Engineer: What stands out at this site is an arginine on a target helix, positively charged and reached by two different loops of the binder. The target is holo-[acyl-carrier-protein] synthase from Nitrospirales, possibly one domain of it, and the binder is a nanobody. Here are both chains, each numbered sequentially from its first residue.

Target sequence: MIIGIGIDLVRIDRLQAIATRWEDRFLARVYTCAERDECFARATPFPALAGRFALKEAMFKALGTGWNSGISWVEVEVFTDGTGKPMIRTSGKVHELLDSKKASTIHVTASHDGDYAIGQVILTKDDCEK

Starting nanobody: QVQLQESGGGLVQAGGSLKLSCTASGLGDVFFGTGWFRQIARKKREFVASIDLIHGRKNYLDSVKGRFIISRDDAKNTLYLQMNSLKPEDTAVYYCAATENPSWGLQDEEDIYWGQGTQVTVSS

The two are predicted to dock like this:
Amino acid sequence: MIIGIGIDLVRIDRLQAIATRWEDRFLARVYTCAERDECFARATPFPALAGRFALKEAMFKALGTGWNSGISWVEVEVFTDGTGKPMIRTSGKVHELLDSKKASTIHVTASHDGDYAIGQVILTKDDCEK
Amino acid sequence: QVQLQESGGGLVQAGGSLKLSCTASGLGDVFFGTGWFRQIARKKREFVASIDLIHGRKNYLDSVKGRFIISRDDAKNTLYLQMNSLKPEDTAVYYCAATENPSWGLQDEEDIYWGQGTQVTVSS
Repeated sequence: MIIGIGIDLVRIDRLQAIATRWEDRFLARVYTCAERDECFARATPFPALAGRFALKEAMFKALGTGWNSGISWVEVEVFTDGTGKPMIRTSGKVHELLDSKKASTIHVTASHDGDYAIGQVILTKDDCEK
Repeated sequence: QVQLQESGGGLVQAGGSLKLSCTASGLGDVFFGTGWFRQIARKKREFVASIDLIHGRKNYLDSVKGRFIISRDDAKNTLYLQMNSLKPEDTAVYYCAATENPSWGLQDEEDIYWGQGTQVTVSS
């Protein structure tokens, strides 16, 4: 059963400008060390950074956390499997919110083209297997 | 030490307009959320409007929607509030607010930096 859907669209050039201006003050607030290491190993890191930002926003939208949630961006960590498919792992308040909603699976996809990156998250809960 | 400076308050007749400005000076810190709050005499400070850094996503108190417009100039590190069709009920001290926390919005009071406030008075 679907319990949340989120989608977000991010201008890659806007994110690049902010990351360039603020450097680690922006990057360390939004991305884990592992995410930064993975993205900056690429020849063009900003499409990947923008895709991860979009996925984090999509996760927060899927959770429906509202303006007073007190969550942190690094509590949603985007990583890739051996095929390059994006995956999300959670910690902290975000993980608690997922547990309270009884979310069992986080479905994730991302893409970028031209000026934009897009991220989508679908939260599902399993019915009991019978 | 003071990082947020408001300006543009004053006295205006009902139906008039004012534009508030807030400049974050001397800081290299990233403010992911910025916005305006107001304090009507003898009441708690209430949210008025916010805008986020990355998407420019705007939020408004219901009673000011369509009359107030929040905007941000990143090059000048300046936040604006255009207040149109002012009513006597809008009389308050208006505060600029900013947060370094990448969490959504300005409703996480633990991380909010406040300006000193500017008086807006709307006469009938």

Engineer: What holds the two together at the start?

Analyst: Every structure and outcome we discuss is computed; none of it is measured. In the starting model, the target's Arg29 forms a salt bridge with the binder's Glu100 in CDR3 and packs against Phe32 in CDR1. Nearby, binder Asp29 pairs with target Arg25. CDR2 covers a greasy patch, with binder Ile54 on target Ile18, Phe26 and Phe53, while binder Trp104 in CDR3 sits on target Phe60 and Trp73. This design is the first baseline.

Engineer: The first variant carries V30P in CDR1 and H55I in CDR2. How does it fare?

Analyst: It is a predicted loss, so the baseline stays. Val30 packs on target Trp22, Arg25 and Phe26, and His55 hydrogen-bonds to Asp8 while touching Phe53 and Glu57. With both mutations, the model settles on no reliable pose. Isoleucine cannot make the side-chain hydrogen bond to Asp8, which may contribute, but the pair can't be separated.

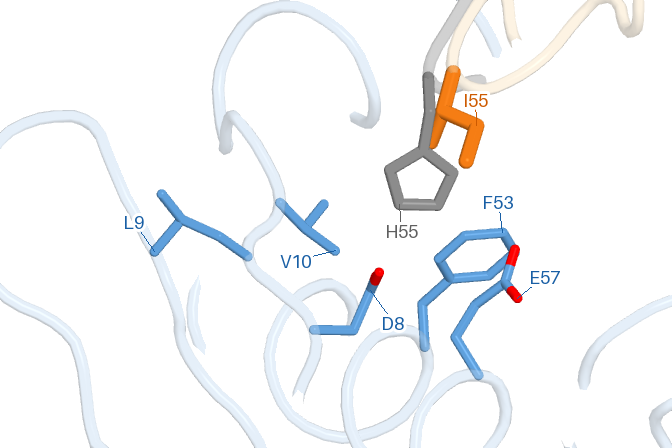
Close-up of H55I, with the old side chain in gray, the new one in orange and target residues including Asp8, Phe53 and Glu57 in blue. Here and below, any dashes link polar atoms that lie close in one sampled model; the text follows the consensus of the predictions, so the two can differ.

Engineer: Next, G28S and F32W, both in CDR1?

Analyst: Another predicted loss; the baseline is unchanged. Gly28 offers a backbone hydrogen bond to target Arg25, and Phe32 packs on Phe26, Arg29 and Val30 of the target. Neither contact can be read in the variant, whose pose is uncertain. Tryptophan's extra bulk may be hard to fit at position 32, though G28S could share the blame.

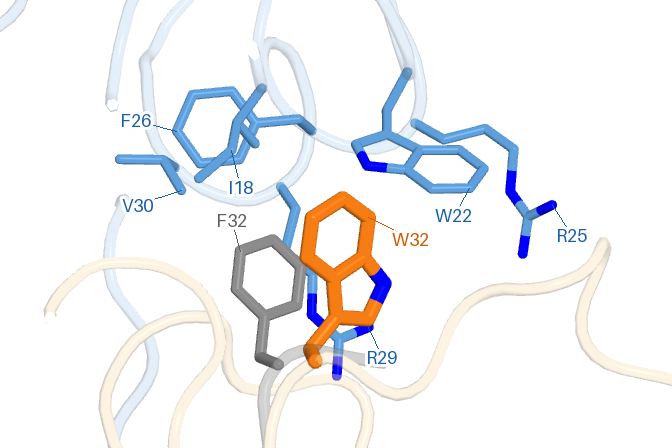
Close-up of F32W, with target residues including Phe26, Arg29 and Val30.

Engineer: What about I54F in CDR2 with S103Y in CDR3?

Analyst: The baseline holds, because this pair brings a predicted loss. Ile54 fills the space beside target Ile18, Phe26 and Phe53, and the Ser103 side chain hydrogen-bonds to the backbone of Ile71. The variant's placement is too unsure to show what replaces them. Both new side chains are much larger, so crowding is a plausible cause.

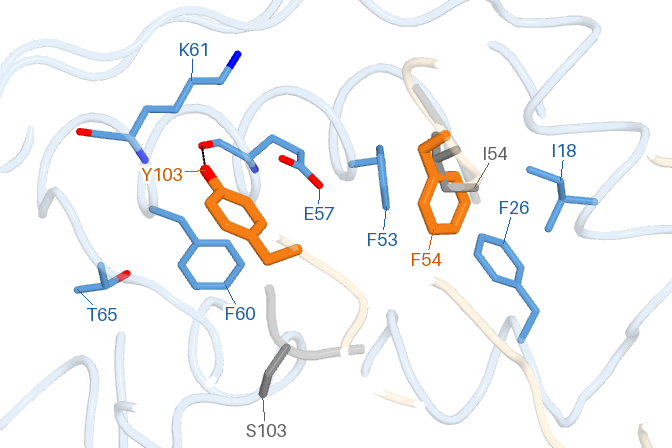
Close-up of I54F and S103Y, with target residues including Ile18, Phe26, Phe53 and Phe60.

Engineer: And L53N with N59Y, both in CDR2?

Analyst: A predicted loss again, and the baseline remains. Leu53 packs on target Ile18 and makes a backbone hydrogen bond to Arg14; Asn59 has no lasting contact with the target. The variant has no dependable pose. Polar asparagine is probably a poorer partner for Ile18 than leucine, but N59Y came along too.

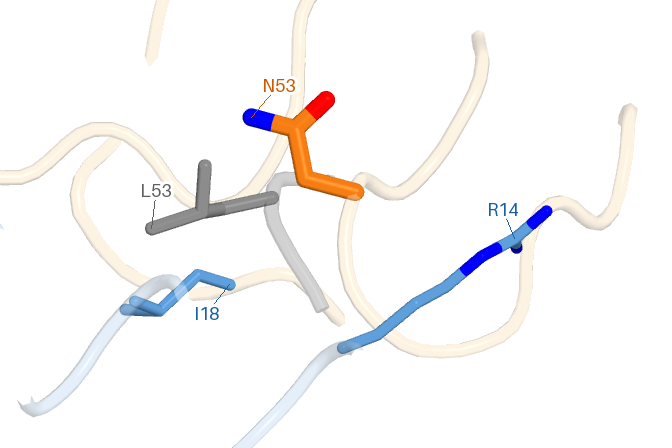
Close-up of L53N, with target residues Arg14 and Ile18.

Engineer: Suppose position 53 takes glutamine, L53Q, alongside S103N?

Analyst: That is also a predicted loss, with no change of baseline. At stake are Leu53's contacts with target Arg14 and Ile18, and Ser103's hydrogen bond to the Ile71 backbone. The prediction gives no trustworthy arrangement for the new residues, so the contacts don't tell us which mutation matters more.

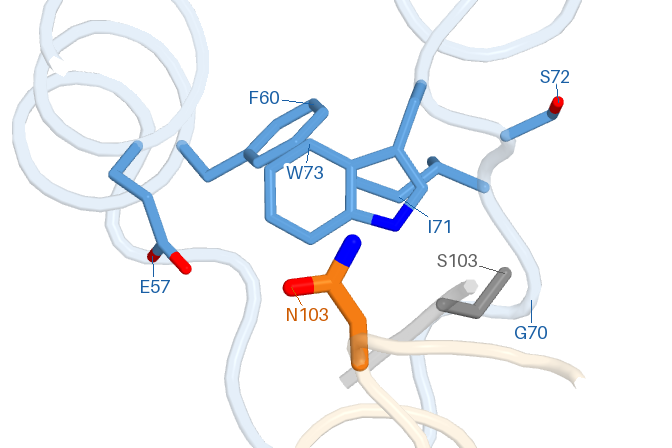
Close-up of S103N, the variant laid onto the earlier design's pose, with target residues including Gly70, Ile71 and Trp73.

Engineer: Then L53I, paired with D108G in CDR3?

Analyst: Essentially no predicted change, so the baseline is kept. Ile53 retains the backbone hydrogen bond to target Arg14 and the packing on Ile18, and adds Trp22. Asp108 only grazed Gly70, and Gly108 has no steady contact. Ser103 also gains a hydrogen bond to target Glu57. Isoleucine is about as greasy as leucine, which likely explains why the packing survives.

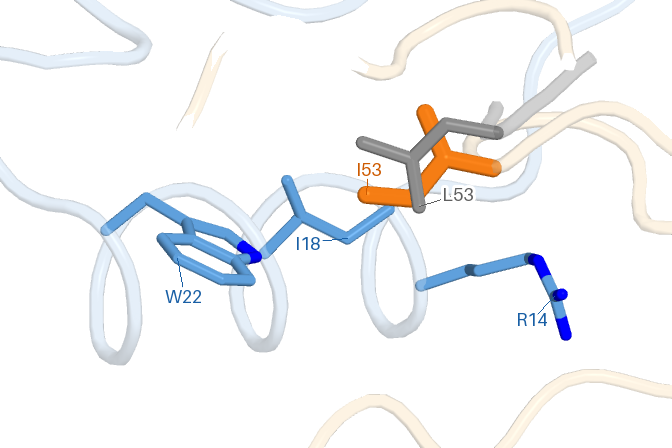
Close-up of L53I, with target residues Arg14, Ile18 and Trp22.

Engineer: How about F32D in CDR1 with H55S in CDR2?

Analyst: The pair gives a predicted loss, and the baseline stands. Phe32's packing on target Phe26, Arg29 and Val30 is put at risk, as is His55's hold on Asp8, Phe53 and Glu57. No pose emerges with any certainty. A charged aspartate probably sits badly beside Phe26 and Val30, but the effect of H55S can't be isolated.

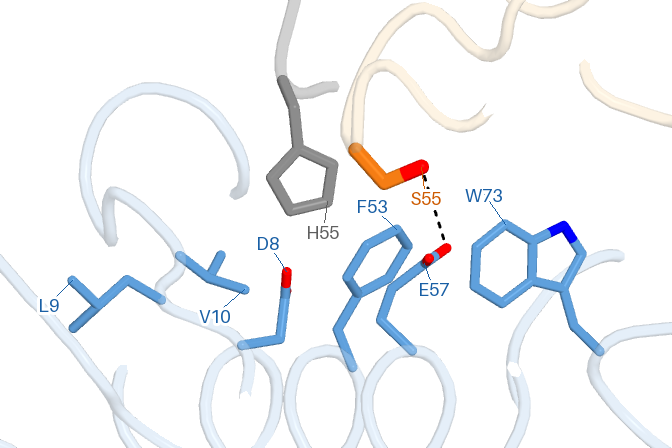
Close-up of H55S, with target residues including Asp8, Phe53 and Glu57.

Engineer: Now two CDR3 mutations, E100S and W104R?

Analyst: Together they bring a predicted gain, and this variant becomes the baseline. Glu100's salt bridge with target Arg29 is gone, leaving Ser100 in only slight contact. Arg104 still packs on Phe60 and Trp73, as Trp104 did, and adds a salt bridge with target Glu57. Binder Asp29 now pairs with Arg29. Arginine's positive charge likely suits Glu57, though the pair shares the credit.

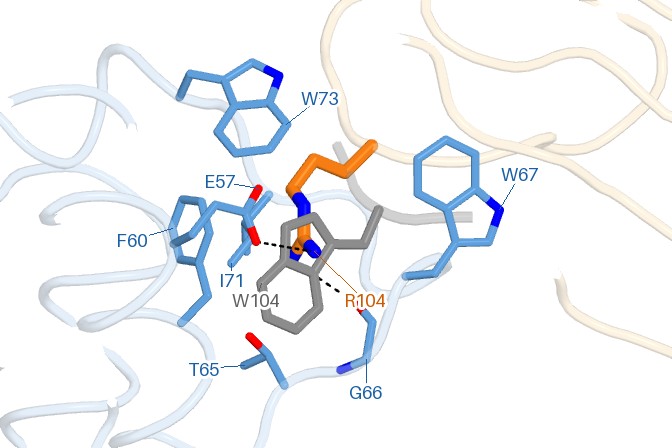
Close-up of W104R, with target residues including Glu57, Phe60 and Trp73.

Engineer: On that new baseline, what does L53M do by itself?

Analyst: Alone, it is a predicted loss, so the baseline stays. Leu53 has its usual backbone hydrogen bond to target Arg14 and packing on Ile18, but the methionine variant has no clear pose. Methionine is greasy too, so polarity cannot be the reason, and the contacts offer no other.

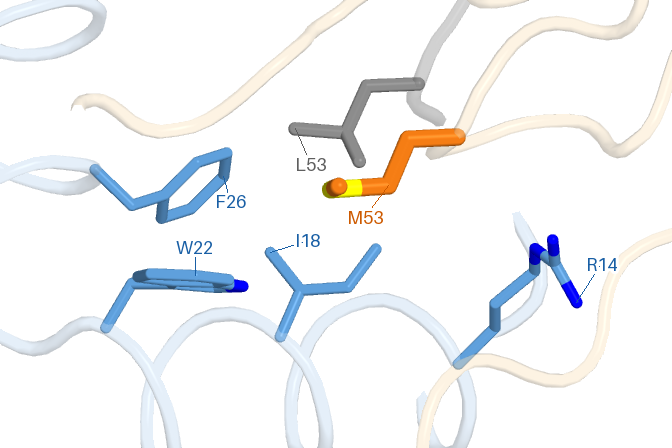
Close-up of L53M, with target residues including Arg14, Ile18 and Trp22.

Engineer: And V30E, also alone?

Analyst: A large predicted loss; the baseline is untouched. Val30 packs on target Trp22 and Arg25 here, and with Glu30 the pose becomes unreliable. Glutamate might have been expected to attract Arg25, so the likelier problem is putting a charged group where a greasy one met Trp22.

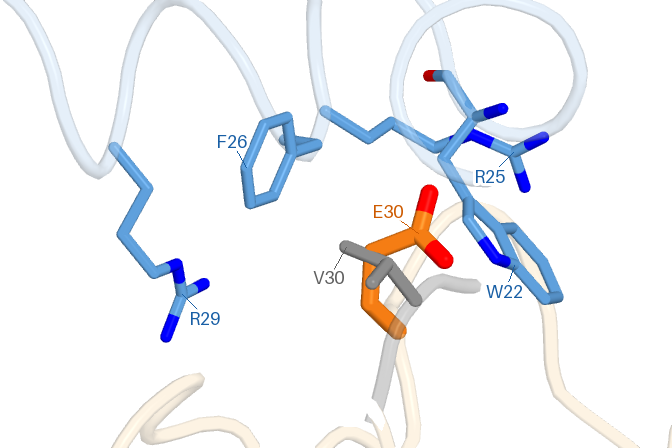
Close-up of V30E, with target residues including Trp22, Arg25 and Phe26.

Engineer: Next come G56L in CDR2 and N101A in CDR3?

Analyst: This variant shows a predicted gain and is the new baseline. Gly56 had no steady contact, whereas Leu56 packs on target Arg14. Position 101 has none before or after. Leucine supplies a side chain where glycine has none, a likely source of benefit, although N101A was never tested separately.

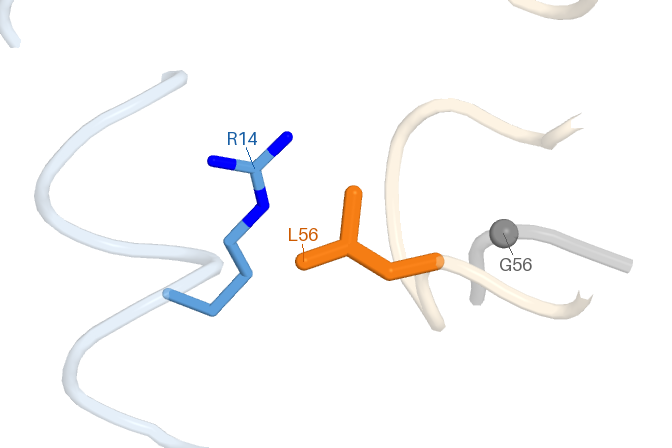
Close-up of G56L, with target residue Arg14.

Engineer: What if position 56 becomes tyrosine, L56Y, with S103D?

Analyst: The result is a large predicted loss, and Leu56 stays in the baseline. Tyr56 keeps the packing on target Arg14 and even adds a hydrogen bond to it. Asp103 packs on Trp67, where Ser103 had lightly touched Ile71 and Trp73. Elsewhere, Gly28's backbone hydrogen bond to Arg25 and His55's packing on Glu57 disappear, while Ser100 gains a hydrogen bond to Arg29. These mixed contacts don't explain so large a drop.

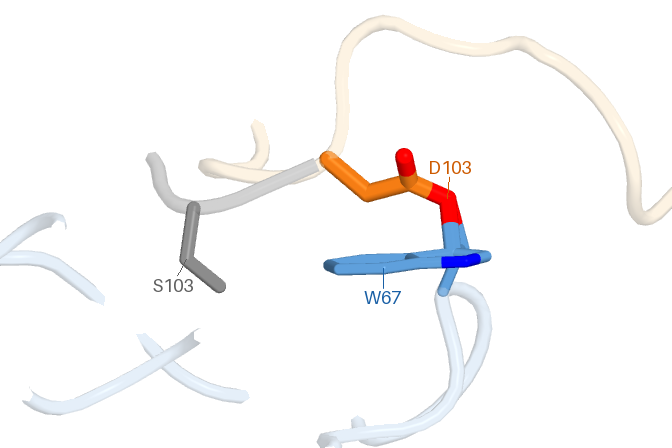
Close-up of S103D, the old binder laid onto the new pose, with target residue Trp67.

Engineer: Then D29E in CDR1 with G105L in CDR3?

Analyst: Here there is a predicted gain, and the baseline moves to this variant. Glu29 keeps the salt bridge with target Arg29 that Asp29 made, as expected from its matching negative charge. Position 105 has no steady contact either way. Ser100 gains a hydrogen bond to Arg29, and Pro102 now packs on Ile71 and Ser72. Which mutation helps is unresolved.

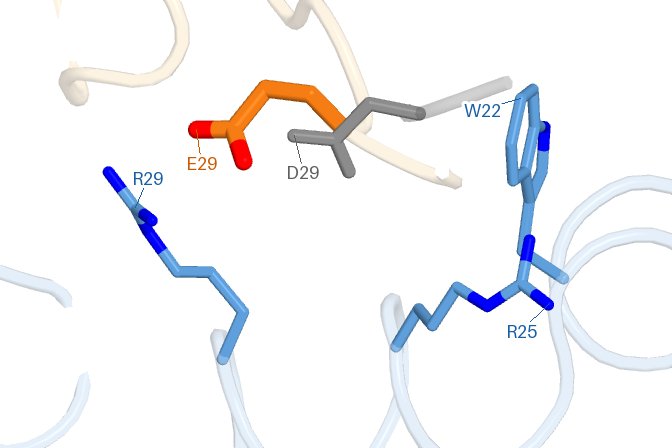
Close-up of D29E, with target residues Trp22, Arg25 and Arg29.

Engineer: Position 32 again, this time F32L alone?

Analyst: A predicted gain, carried forward as the baseline, and the credit belongs to this one mutation. Phe32 packed on target Phe26, Arg29, Val30 and Trp73; Leu32 packs on Val30, Phe53 and Trp73. Ser100 trades its hydrogen bonds to Arg29 for packing on it and a backbone hydrogen bond to Trp73. Asp111's side chain also bonds to the Gly70 backbone. Leucine's smaller size may let it settle closer to the greasy patch.

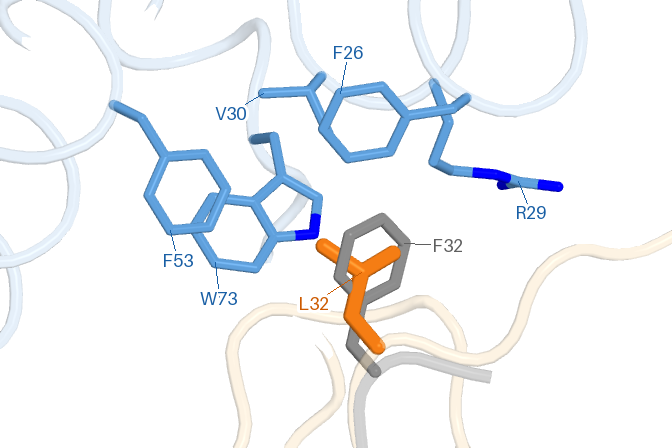
Close-up of F32L, with target residues including Val30, Phe53 and Trp73.

Engineer: With Leu32 in place, how do I54F and S103N do?

Analyst: They produce a large predicted loss, so the baseline stays. Phe54 keeps Ile54's packing on target Ile18, Phe26 and Phe53 and adds Leu15, and Asn103 packs on Trp67. But Leu32 loses Val30 and Phe53, touching Phe26 instead. The bulkier Phe54 may be displacing it, though S103N changed as well.

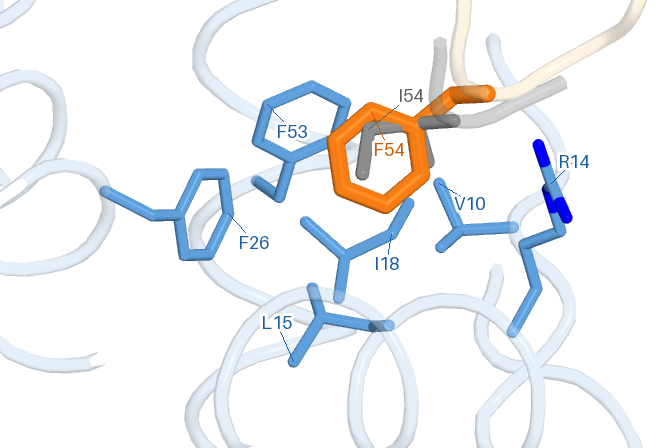
Close-up of I54F, with target residues including Leu15, Ile18, Phe26 and Phe53.

Engineer: And I54Y on its own?

Analyst: Again a large predicted loss, with the baseline kept. Ile54's packing on target Ile18, Phe26 and Phe53 gives way to an unsettled pose. Tyrosine is larger and more polar, and either property could disturb this greasy spot.

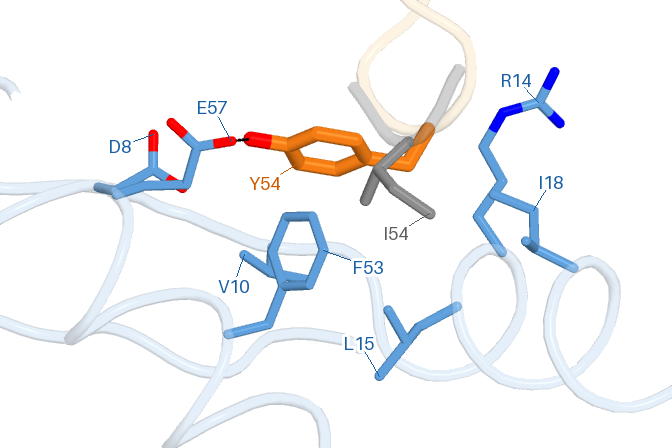
Close-up of I54Y, with target residues including Ile18, Phe53 and Glu57.

Engineer: What about L27F and V30N, both in CDR1?

Analyst: The pair causes a large predicted loss, and the baseline is retained. Leu27 had no steady contact, while Phe27 packs on target Trp22. Val30 loses Trp22, Arg25 and Phe26, and Asn30 packs on Arg21 instead. The whole pose shifts, and Leu32 drops Val30 and Phe53. Polar Asn30 probably suits the greasy contacts poorly, but L27F may contribute.

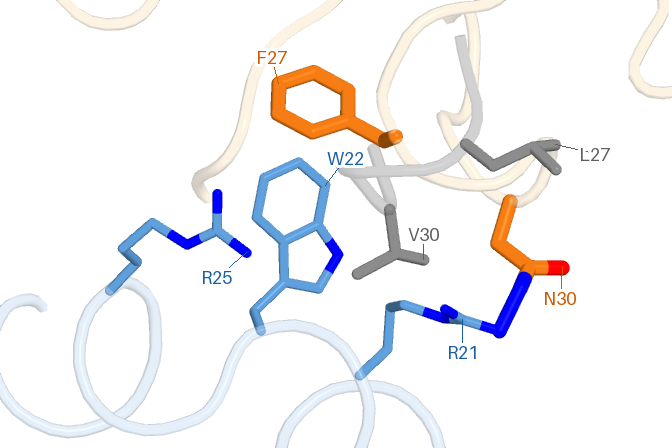
Close-up of V30N and L27F, the old binder laid onto the new pose, with target residues Arg21, Trp22 and Arg25.

Engineer: So which design comes out on top overall?

Analyst: The F32L variant, a large predicted gain over the start, with a confidently modelled interface. It carries D29E, F32L, G56L, E100S, N101A, W104R and G105L.

Final nanobody: QVQLQESGGGLVQAGGSLKLSCTASGLGEVFLGTGWFRQIARKKREFVASIDLIHLRKNYLDSVKGRFIISRDDAKNTLYLQMNSLKPEDTAVYYCAATSAPSRLLQDEEDIYWGQGTQVTVSS

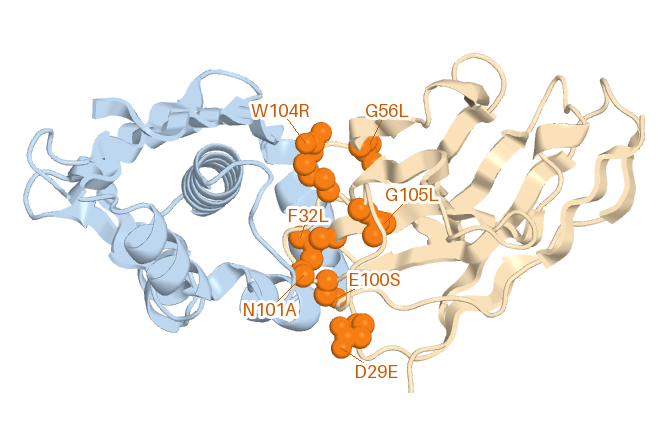
The whole final complex, with the target in pale blue, the binder in pale orange and the side chains that differ from the start as orange spheres.

Engineer: What does this target want from a binder?

Analyst: The predictions favor compact, greasy side chains on its helical patch. Ile54 is the clearest case: tyrosine alone fails, and phenylalanine fails in both pairings. At position 32, leucine beats phenylalanine, while tryptophan and aspartate lose in company. Val30 is best left alone, since glutamate by itself is costly. Leu53 tolerates isoleucine, but not methionine.

Charge matters around the arginines. An acidic residue at binder position 29 pairs with target Arg29, and Asp74 in the framework pairs with Arg14. Leu56 packs on Arg14 too, and its tyrosine replacement lost only alongside S103D. His55 is worth keeping for target Asp8, though both its replacements were tested in pairs.

In CDR3, Pro102 covers Phe60, Ile71, Ser72 and Trp73, with Ser100 beside it. Arg104 arrived with Ser100 in a winning pair, but its early salt bridge to Glu57 is not among the final contacts, so its own value is uncertain. Every change at Ser103 accompanied a loss, always with a partner, so caution there is sensible rather than proven. Above all, the predictions advise against bulk or polarity in the greasy patch, even when a new contact appears.